# Side-chain changes in a minibinder against a Muribaculaceae HU protein

The site on this HU family DNA-binding protein from Muribaculaceae posed a mixed chemical problem. Nonpolar side chains from a helix and a short strand lay among charged residues and exposed backbone, so a binder had to cover an oily surface while accommodating polar groups. All structures and outcomes here came from computational prediction, and no binding was measured.

Target sequence: MEQAQSIIHAVAERLGRSNNDIATLIDAFSAEIGKALAAEDTVAIPGFGTLSARKETEHIVTDLSTGKRMLMPPSIVSQFKPGSRLIKAIQQ

Starting binder sequence: DEDDDIDEEELEEELKEIEKEIKEVEEELEELGEDELAEELKKSARVYFRFAKSARKMKSKKARKAAYLITIELNEGLIEEYEEEIEEILS

A model of the two together, with the target as the first chain:
């Protein structure tokens, strides 16, 4: 991804580390987060916020405006709840 | 060359100590009846320790040390935030 490569380069330059090292750390960290979310666990990231996910099974939804029934396929529903430190940083 | 002075073995020992501290906070939450917070803490810390474990396979010594330091920092932050929850419950 072009944006991910740009971020990796900027972080590597700022920290004086190789692009490969930063990319490897991000990949490993993201993989462990992904495993937790796939297991429907909540992950608290200190100073940042909380990530969670749940799996929605196949179900039927009735459109209240039309009365039509729609079959909704299985999906992953995820949520991020920002913590107070992140909210303060955004409001600067 | 400009190698990090921090010994990798010292970081691994610190990881063991902070895992013990996480368990102590988890147990305190359980004693207060906060089983959901205790489970949240346990599962969050597990993610970070797994990250540190996967880092042992990295070829770059600097990358491994960085992963260990990141894991320590994240778990220290968890301890601080969940200890604040305990203090609020007891206040």
């Amino acid at each position: 991804m072009e944006q991910a490569q740009s971020i990796i380069h900027a972080v590597a330059e700022r920290l004086g580390r190789s692009n490969n090292d930063i990319a490897t750390l991000i990949d490993a960290f993201s993989a462990e987060i992904g495993k937790a979310l796939a297991a429907e666990d909540t992950v608290a990231i200190p100073g940042f916020g909380t990530l969670s996910a749940r799996k929605e099974t196949e179900h039927i939804v009735t459109d209240l405006s039309t009365g039509k029934r729609m079959l909704m396929p299985p999906s992953i529903v995820s949520q991020f709840k920002p913590g107070s430190r992140l909210i303060k940083a955004i409001q600067q | 060359d400009e190698d990090d002075d921090i010994d990798e073995e010292e970081l691994e020992e610190e990881l063991k100590e902070i895992e013990k501290e996480i368990k102590e906070v988890e147990e305190e939450l359980e004693e207060l009846g906060e089983d959901e917070l205790a489970e949240e803490l346990k599962k969050s810390a597990r993610v970070y320790f797994r990250f540190a474990k996967s880092a042992r396979k990295m070829k770059s010594k600097k990358a491994r040390k960085a992963a260990y330091l990141i894991t320590i920092e994240l778990n220290e932050g968890l301890i601080e935030e969940y200890e604040e929850e305990i203090e609020e419950i007891l206040s």

The 91-residue binder met the target mainly through its helices 2 and 3 and the loop between them. Each mutant was made from, and compared with, the reference: the best design up to that point, initially the starting sequence.

Mutant 1. Once Glu40Asn + Tyr48Trp was introduced, the predicted interaction weakened greatly. In helix 2, Trp48 kept tyrosine's contact with target Phe29 and hydrogen bond to the Ala44 backbone, and also reached Ile33, Val43 and Ile45. However, binder Val47, Arg50 and Leu74 lost target Ile33, Glu32 and Phe29, respectively, and Asn40 only grazed target Thr42. The larger ring may have gained contacts at its neighbors' expense.

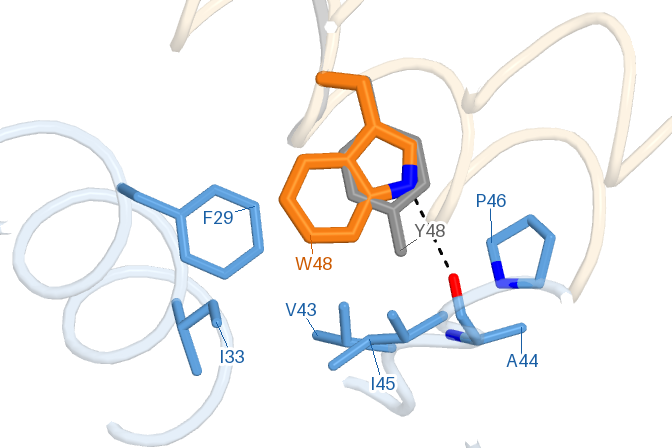
Tyr48Trp beside target Phe29, Ile33 and Val43 to Pro46, with the old side chain gray, the new one orange and target residues blue. Here and below, any dashes link polar atoms that lie close in one sampled model; a bond that most other predictions lack is treated as absent in the text.

Mutant 2. Predicted binding with Tyr48Phe + Ala66Thr improved. Phe48 gave up the hydrogen bond to target Ala44 but lay against Phe29, Val43, Ile45 and Pro46, surroundings that plausibly suited a ring without a hydroxyl. In helix 3, Thr66 replaced a simple contact with target Arg17 by a hydrogen bond and reached Leu25, while binder Lys62 gained side-chain contact with Arg17. The credit could not be divided, and both mutations were carried into the new reference.

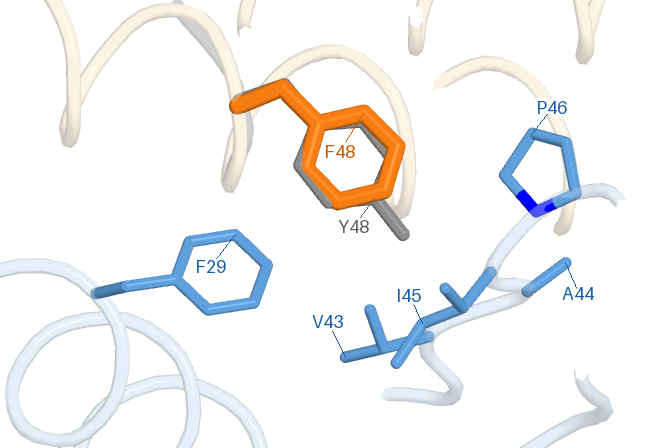
Tyr48Phe with target Phe29, Val43, Ala44, Ile45 and Pro46.

Mutant 3. With Asp1Gln + Ser44Tyr, the complex was expected to form less readily. Position 1 had no lasting target contact in either form. Ser44, in helix 2, had touched target Val43 and hydrogen-bonded to the Ala44 backbone; tyrosine lost both interactions and rested on Thr42 and Ala44. Binder Glu40, Lys43 and Val47 also lost contacts, suggesting that the ring crowded a close approach to the strand.

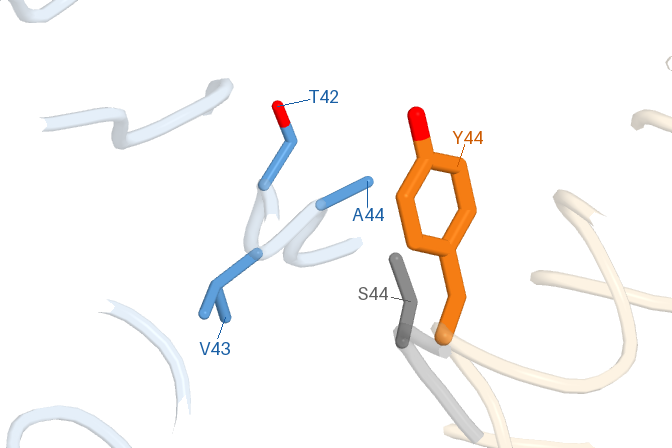
Ser44Tyr with target Thr42, Val43 and Ala44.

Mutant 4. When Val47Trp + Ala63Lys was applied, predicted binding weakened sharply. The mutant could not be placed reliably on the target, so its contacts were unknown. Val47 had fitted against target Glu32, Ile33 and Val43, where tryptophan may have been too large. Ala63, in helix 3, had touched target Asp21, but the prospect of pairing lysine with that acid did not rescue the combination.

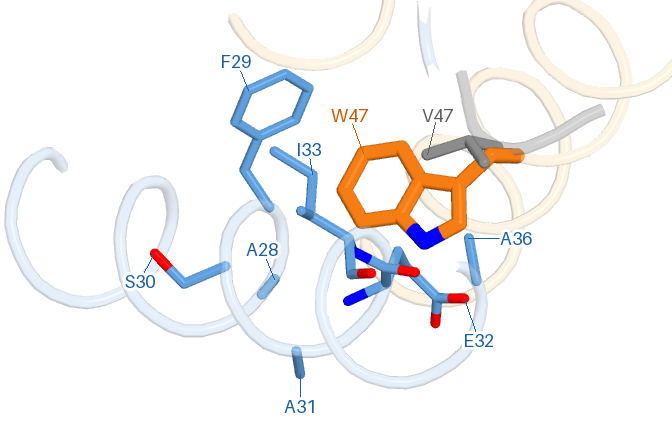
Val47Trp laid onto the reference pose, near target Phe29, Glu32, Ile33 and Ala36.

Mutant 5. Ala63Val + Ala67Ile + Leu74Ile was evaluated, and the prediction was strongly unfavorable, with no dependable binding geometry. In the reference, Ala63 met target Asp21, Ala67 skimmed Leu25, and Leu74 covered Phe29 and Pro46. Every replacement branched at the beta carbon, which helices generally accommodate less well, so together they may have strained helix 3.

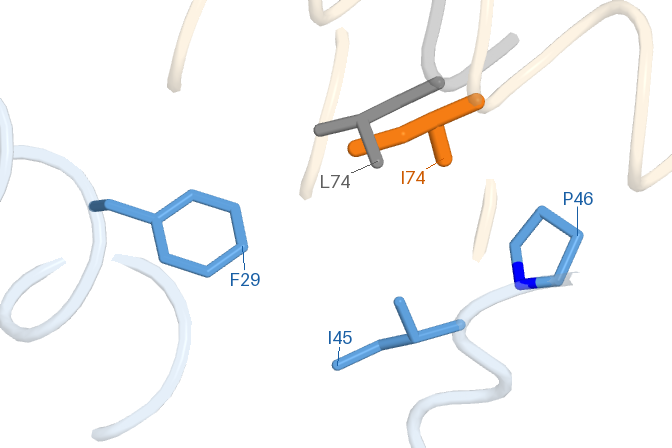
Leu74Ile with target Phe29, Ile45 and Pro46.

Mutant 6. Once Val47Ala + Phe51Pro + Gly77Glu was introduced, the modelled interaction weakened severely and the binder's position became uncertain. Phe51 had covered target Leu25, Ala28 and Phe29; proline removed that ring and probably disturbed helix 2. Alanine also shortened the side chain facing target Ile33 and Val43, and glutamate added charge where Gly77 had brushed target Pro46.

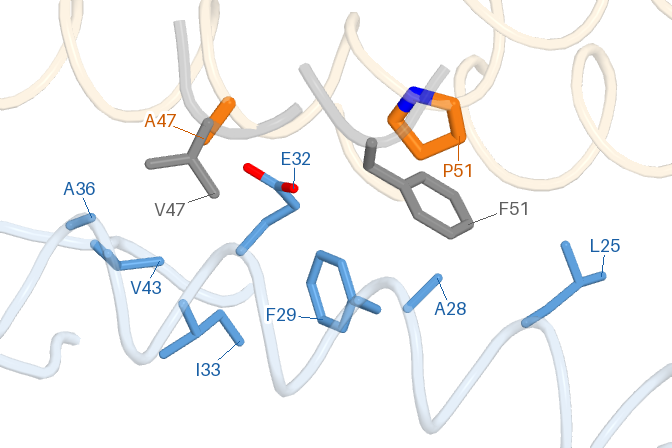
Val47Ala + Phe51Pro with target Leu25, Ala28, Phe29, Ile33 and Val43.

Mutant 7. Predicted binding with Ser44Trp + Ala63Arg + Glu81Leu worsened greatly, and no trustworthy arrangement emerged. Ser44 and Glu81, the latter in helix 3, had hydrogen-bonded to the target backbone at Ala44 and Gly47, respectively, and nonpolar replacements were unlikely to reproduce those bonds. The effect of arginine beside target Asp21 could not be separated from theirs.

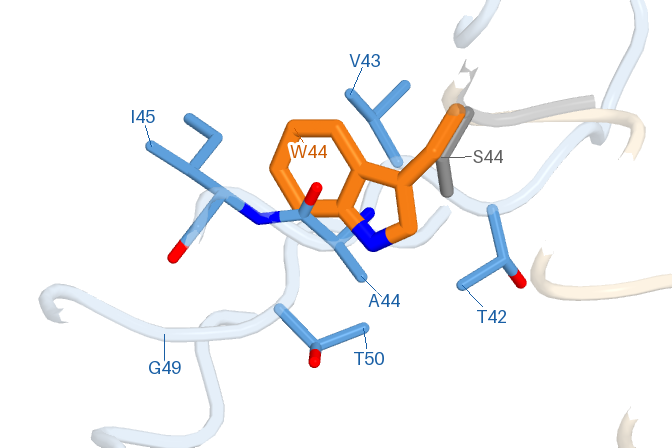
Ser44Trp laid onto the reference pose, near target Thr42 to Ile45, Gly49 and Thr50.

Mutant 8. With Met58Asn + Lys62Leu + Thr66Gly, the complex was expected to form far less readily. Its geometry was unresolved, leaving only the old contacts as a guide. Met58, in the loop, had covered target Thr24 and Leu25, Lys62 had lain against Arg17, and Thr66 had engaged both Arg17 and Leu25. Asparagine and glycine removed nonpolar cover, and glycine may also have loosened helix 3.

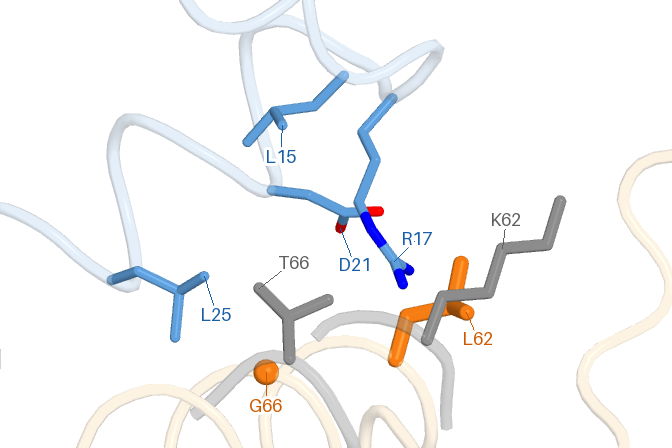
Lys62Leu + Thr66Gly with target Leu15, Arg17, Asp21 and Leu25.

Mutant 9. When Phe48Leu + Thr66Ile was applied, predicted binding fell steeply, without a reliable docked structure. Leucine lacked the flat ring that had spanned target Phe29 and the strand, and isoleucine could not hydrogen-bond to target Arg17. Both were nonpolar, which suggested that hydrophobicity alone could not stand in for shape and polar pairing.

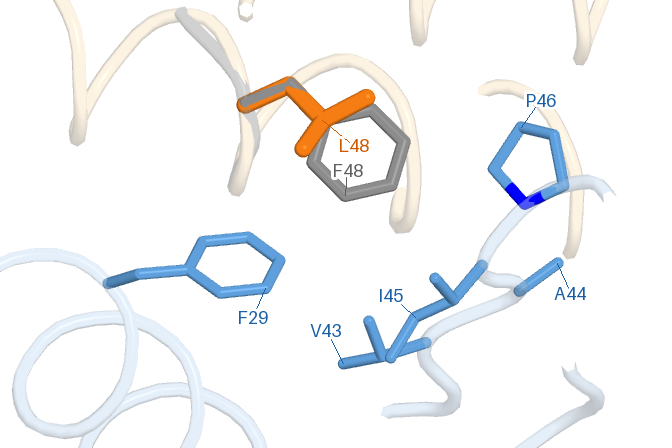
Phe48Leu with target Phe29, Val43, Ala44, Ile45 and Pro46.

Mutant 10. Glu2Gln + Glu81Ser was evaluated, and the computed effect on binding was unfavorable. Position 2 stayed clear of the target. Glu81 had rested on target Pro46 and hydrogen-bonded to the Gly47 backbone, whereas serine made no persistent contact. Its shorter reach was the likelier cause of the decline.

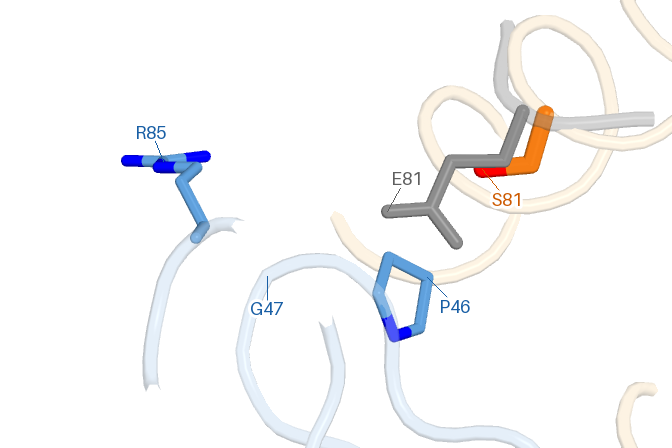
Glu81Ser with target Pro46, Gly47 and Arg85.

Mutant 11. Once Phe48Trp + Phe51Trp was introduced, the predicted interaction weakened drastically, and the binder could not be positioned with confidence. The phenylalanines had shared target Phe29, with Phe48 extending toward the strand and Phe51 toward Leu25. Enlarging both probably overfilled the space, consistent with the displaced neighbors in mutant 1.

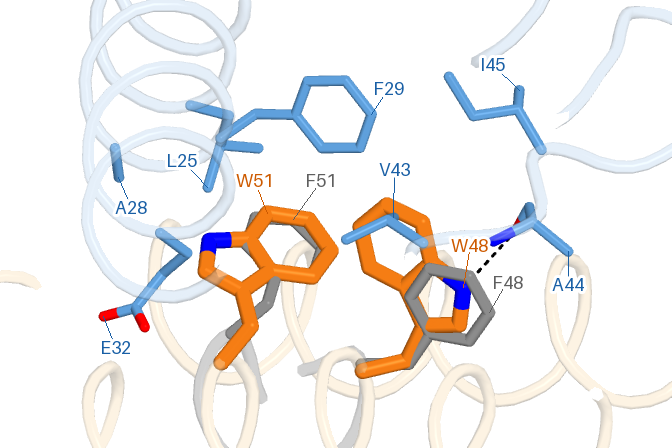
Phe48Trp + Phe51Trp with target Leu25, Ala28, Phe29, Glu32 and Val43 to Ile45.

Mutant 12. Modelled binding with Ser44Thr + Phe51Leu worsened greatly, again leaving the arrangement uncertain. Threonine kept a hydroxyl but added a methyl group close to target Val43 and Ala44, while leucine offered less surface to target Leu25, Ala28 and Phe29. Either seemingly conservative change could have been responsible.

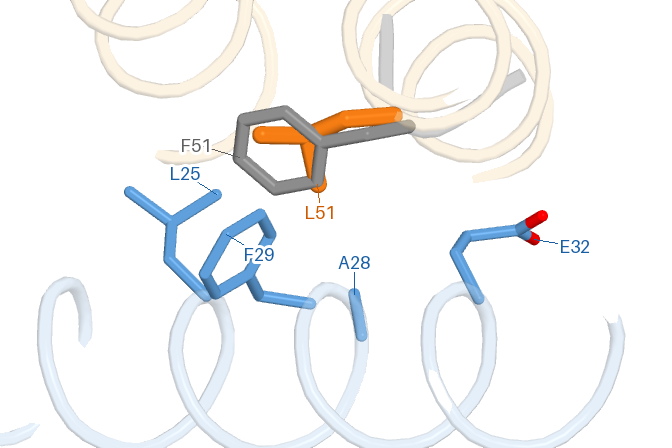
Phe51Leu with target Leu25, Ala28, Phe29 and Glu32.

Mutant 13. With Glu40Gln + Met58Phe + Leu74Phe, the complex was expected to form much less readily. Gln40 still touched target Thr42, Phe58 added Ala28 to methionine's contacts with Thr24 and Leu25, and Phe74 kept Phe29 and Pro46. Binder Phe48 lost target Val43, hinting at crowding, but the contacts did not explain so large a decline.

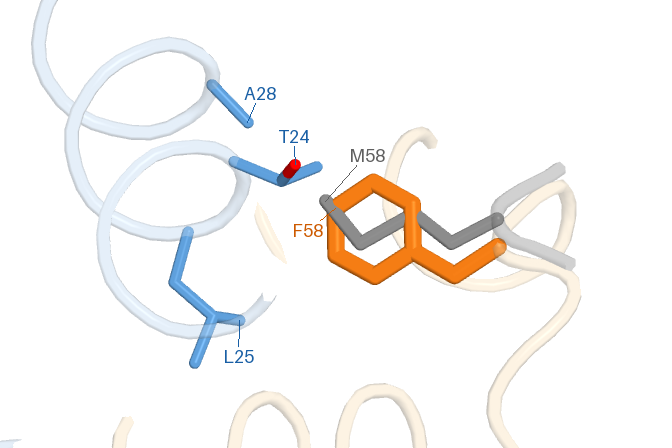
Met58Phe with target Thr24, Leu25 and Ala28.

Mutant 14. When Asp1Ser + Asp5Leu + Ser54Arg was applied, predicted binding strengthened. Ser54, in helix 2, had only skirted target Ala28 and Glu32. Arginine lay across Ala28 and formed a salt bridge with Glu32, despite the like charge of target Lys35 nearby. Ser1 grazed target Arg17, and position 5 remained off the interface. The salt bridge was the most plausible source of the gain, though it was not tested alone. This mutant became the reference, retaining all three mutations.

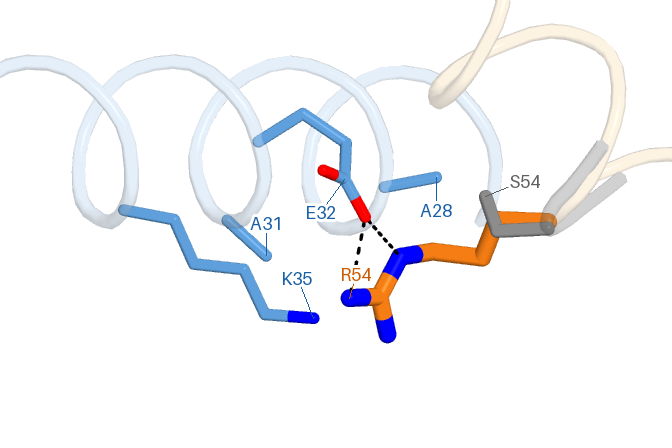
Ser54Arg with target Ala28, Ala31, Glu32 and Lys35.

Mutant 15. Val47Ala + Asn75Leu was evaluated, and the prediction was roughly neutral. Alanine traded valine's contacts with target Glu32, Ile33 and Val43 for faint ones with Glu32, Ala36 and Val43. Position 75, in helix 3, engaged the target in neither form. Valine's bulk therefore appeared dispensable, pointing to the other mutations as the likelier trouble in mutant 6. The reference was unchanged.

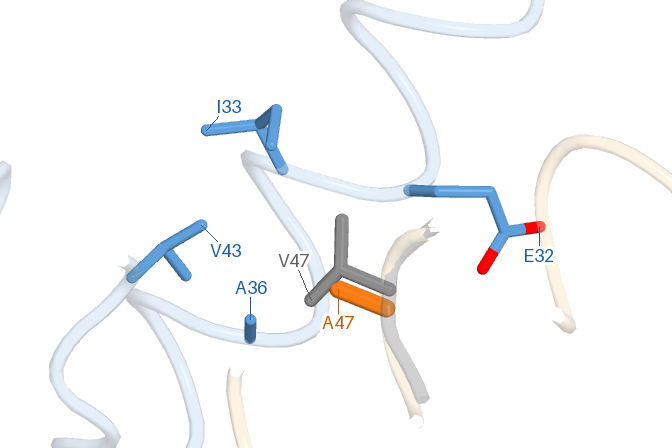
Val47Ala with target Glu32, Ile33, Ala36 and Val43.

Mutant 16. Once Asp3Leu + Val47Ala + Ala63Leu was introduced, the predicted interaction persisted about unaltered. Asp3, in the N-terminal loop, had formed a salt bridge with target Arg17, which leucine merely touched. Ala47 kept only target Val43, while Leu63 extended beyond Asp21 to Thr24 and Leu25. Binder Phe51 gained target Glu32, and binder Ser60 lost its hydrogen bond to target Asp21. Gains and losses may have cancelled, and the reference was kept.

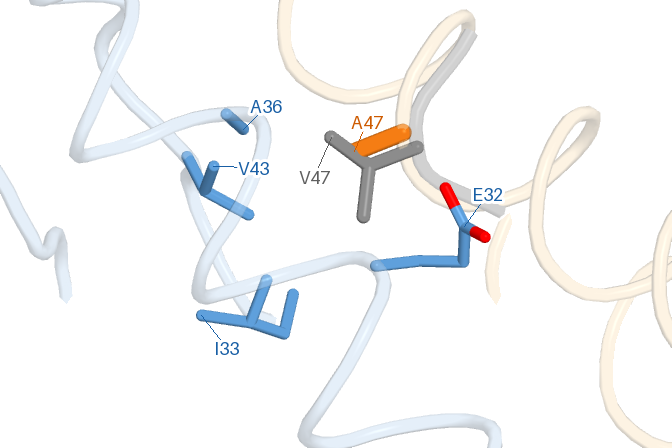
Val47Ala with target Glu32, Ile33, Ala36 and Val43.

Mutant 17. Predicted binding with Asp3Gly + Glu40Asp + Leu74Tyr worsened greatly. Gly3 lost the salt bridge to target Arg17, and the shorter Asp40 scarcely reached target Thr42. Tyr74 kept target Pro46 but exchanged Phe29 for Ile45. Binder Phe48 lost target Val43, as in mutant 13, and Glu81 lost its bond to the target Gly47 backbone, suggesting that a ring at 74 unsettled nearby contacts.

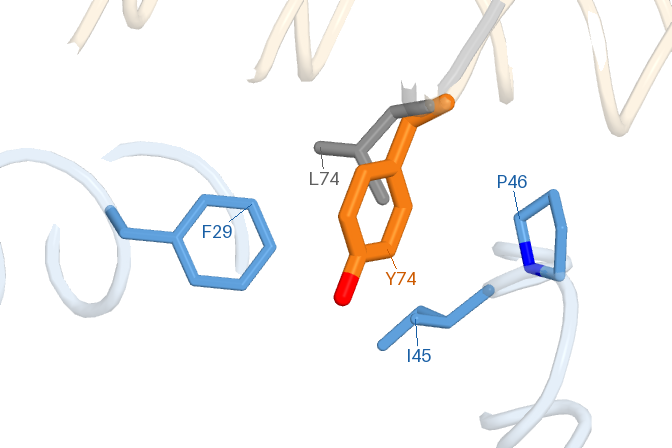
Leu74Tyr with target Phe29, Ile45 and Pro46.

Mutant 18. With Phe51Asn + Arg54Lys + Met58Phe, the complex was expected to form far less readily. Asn51 touched target Phe29 and hydrogen-bonded to its backbone but left Leu25 and Ala28. Lys54 preserved the salt bridge with target Glu32 yet also left Ala28, and Phe58 retained target Thr24 and Leu25. The new hydrogen bond apparently did not repay the lost nonpolar cover.

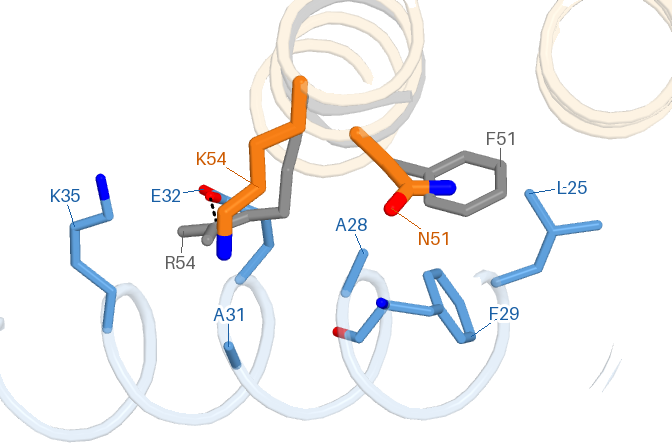
Phe51Asn + Arg54Lys with target Leu25, Ala28, Phe29, Ala31, Glu32 and Lys35.

The best design overall was mutant 14, which carried Asp1Ser + Asp5Leu + Tyr48Phe + Ser54Arg + Ala66Thr. It was predicted to bind better than the starting design, with a confidently modelled interface.

Final binder sequence: SEDDLIDEEELEEELKEIEKEIKEVEEELEELGEDELAEELKKSARVFFRFAKRARKMKSKKARKTAYLITIELNEGLIEEYEEEIEEILS

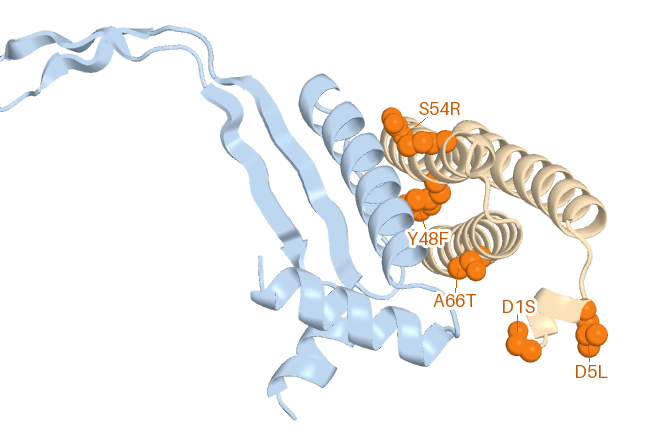
The final complex, with the target pale blue, the binder pale orange and side chains that differ from the start as orange spheres.

Because mutations were always combined, preferences at single positions remained inferences. The predictions favored a nonpolar center, with binder Phe48 and Phe51 around target Phe29, Leu74 and Leu78 against target Pro46, and a flexible Met58 over target Thr24 and Leu25. Around it they favored polar side chains of suitable reach: a small Ser44 and a long Glu81 bonded to the target backbone at Ala44 and Gly47, Thr66 at target Arg17, and Arg54 at target Glu32. Binder Glu40 and Lys43 completed the edge at target Thr42 and Asp41.

There was some latitude, since alanine at binder position 47 and leucine at 3 and 63 appeared in mutants with little predicted change. The predictions disfavored combinations that put tryptophan at 47 or 48, enlarged Ser44, placed a ring at 58 or 74, replaced Phe51, or shortened Glu40 or Glu81. Additional contacts counted for little when they came with the loss of existing ones.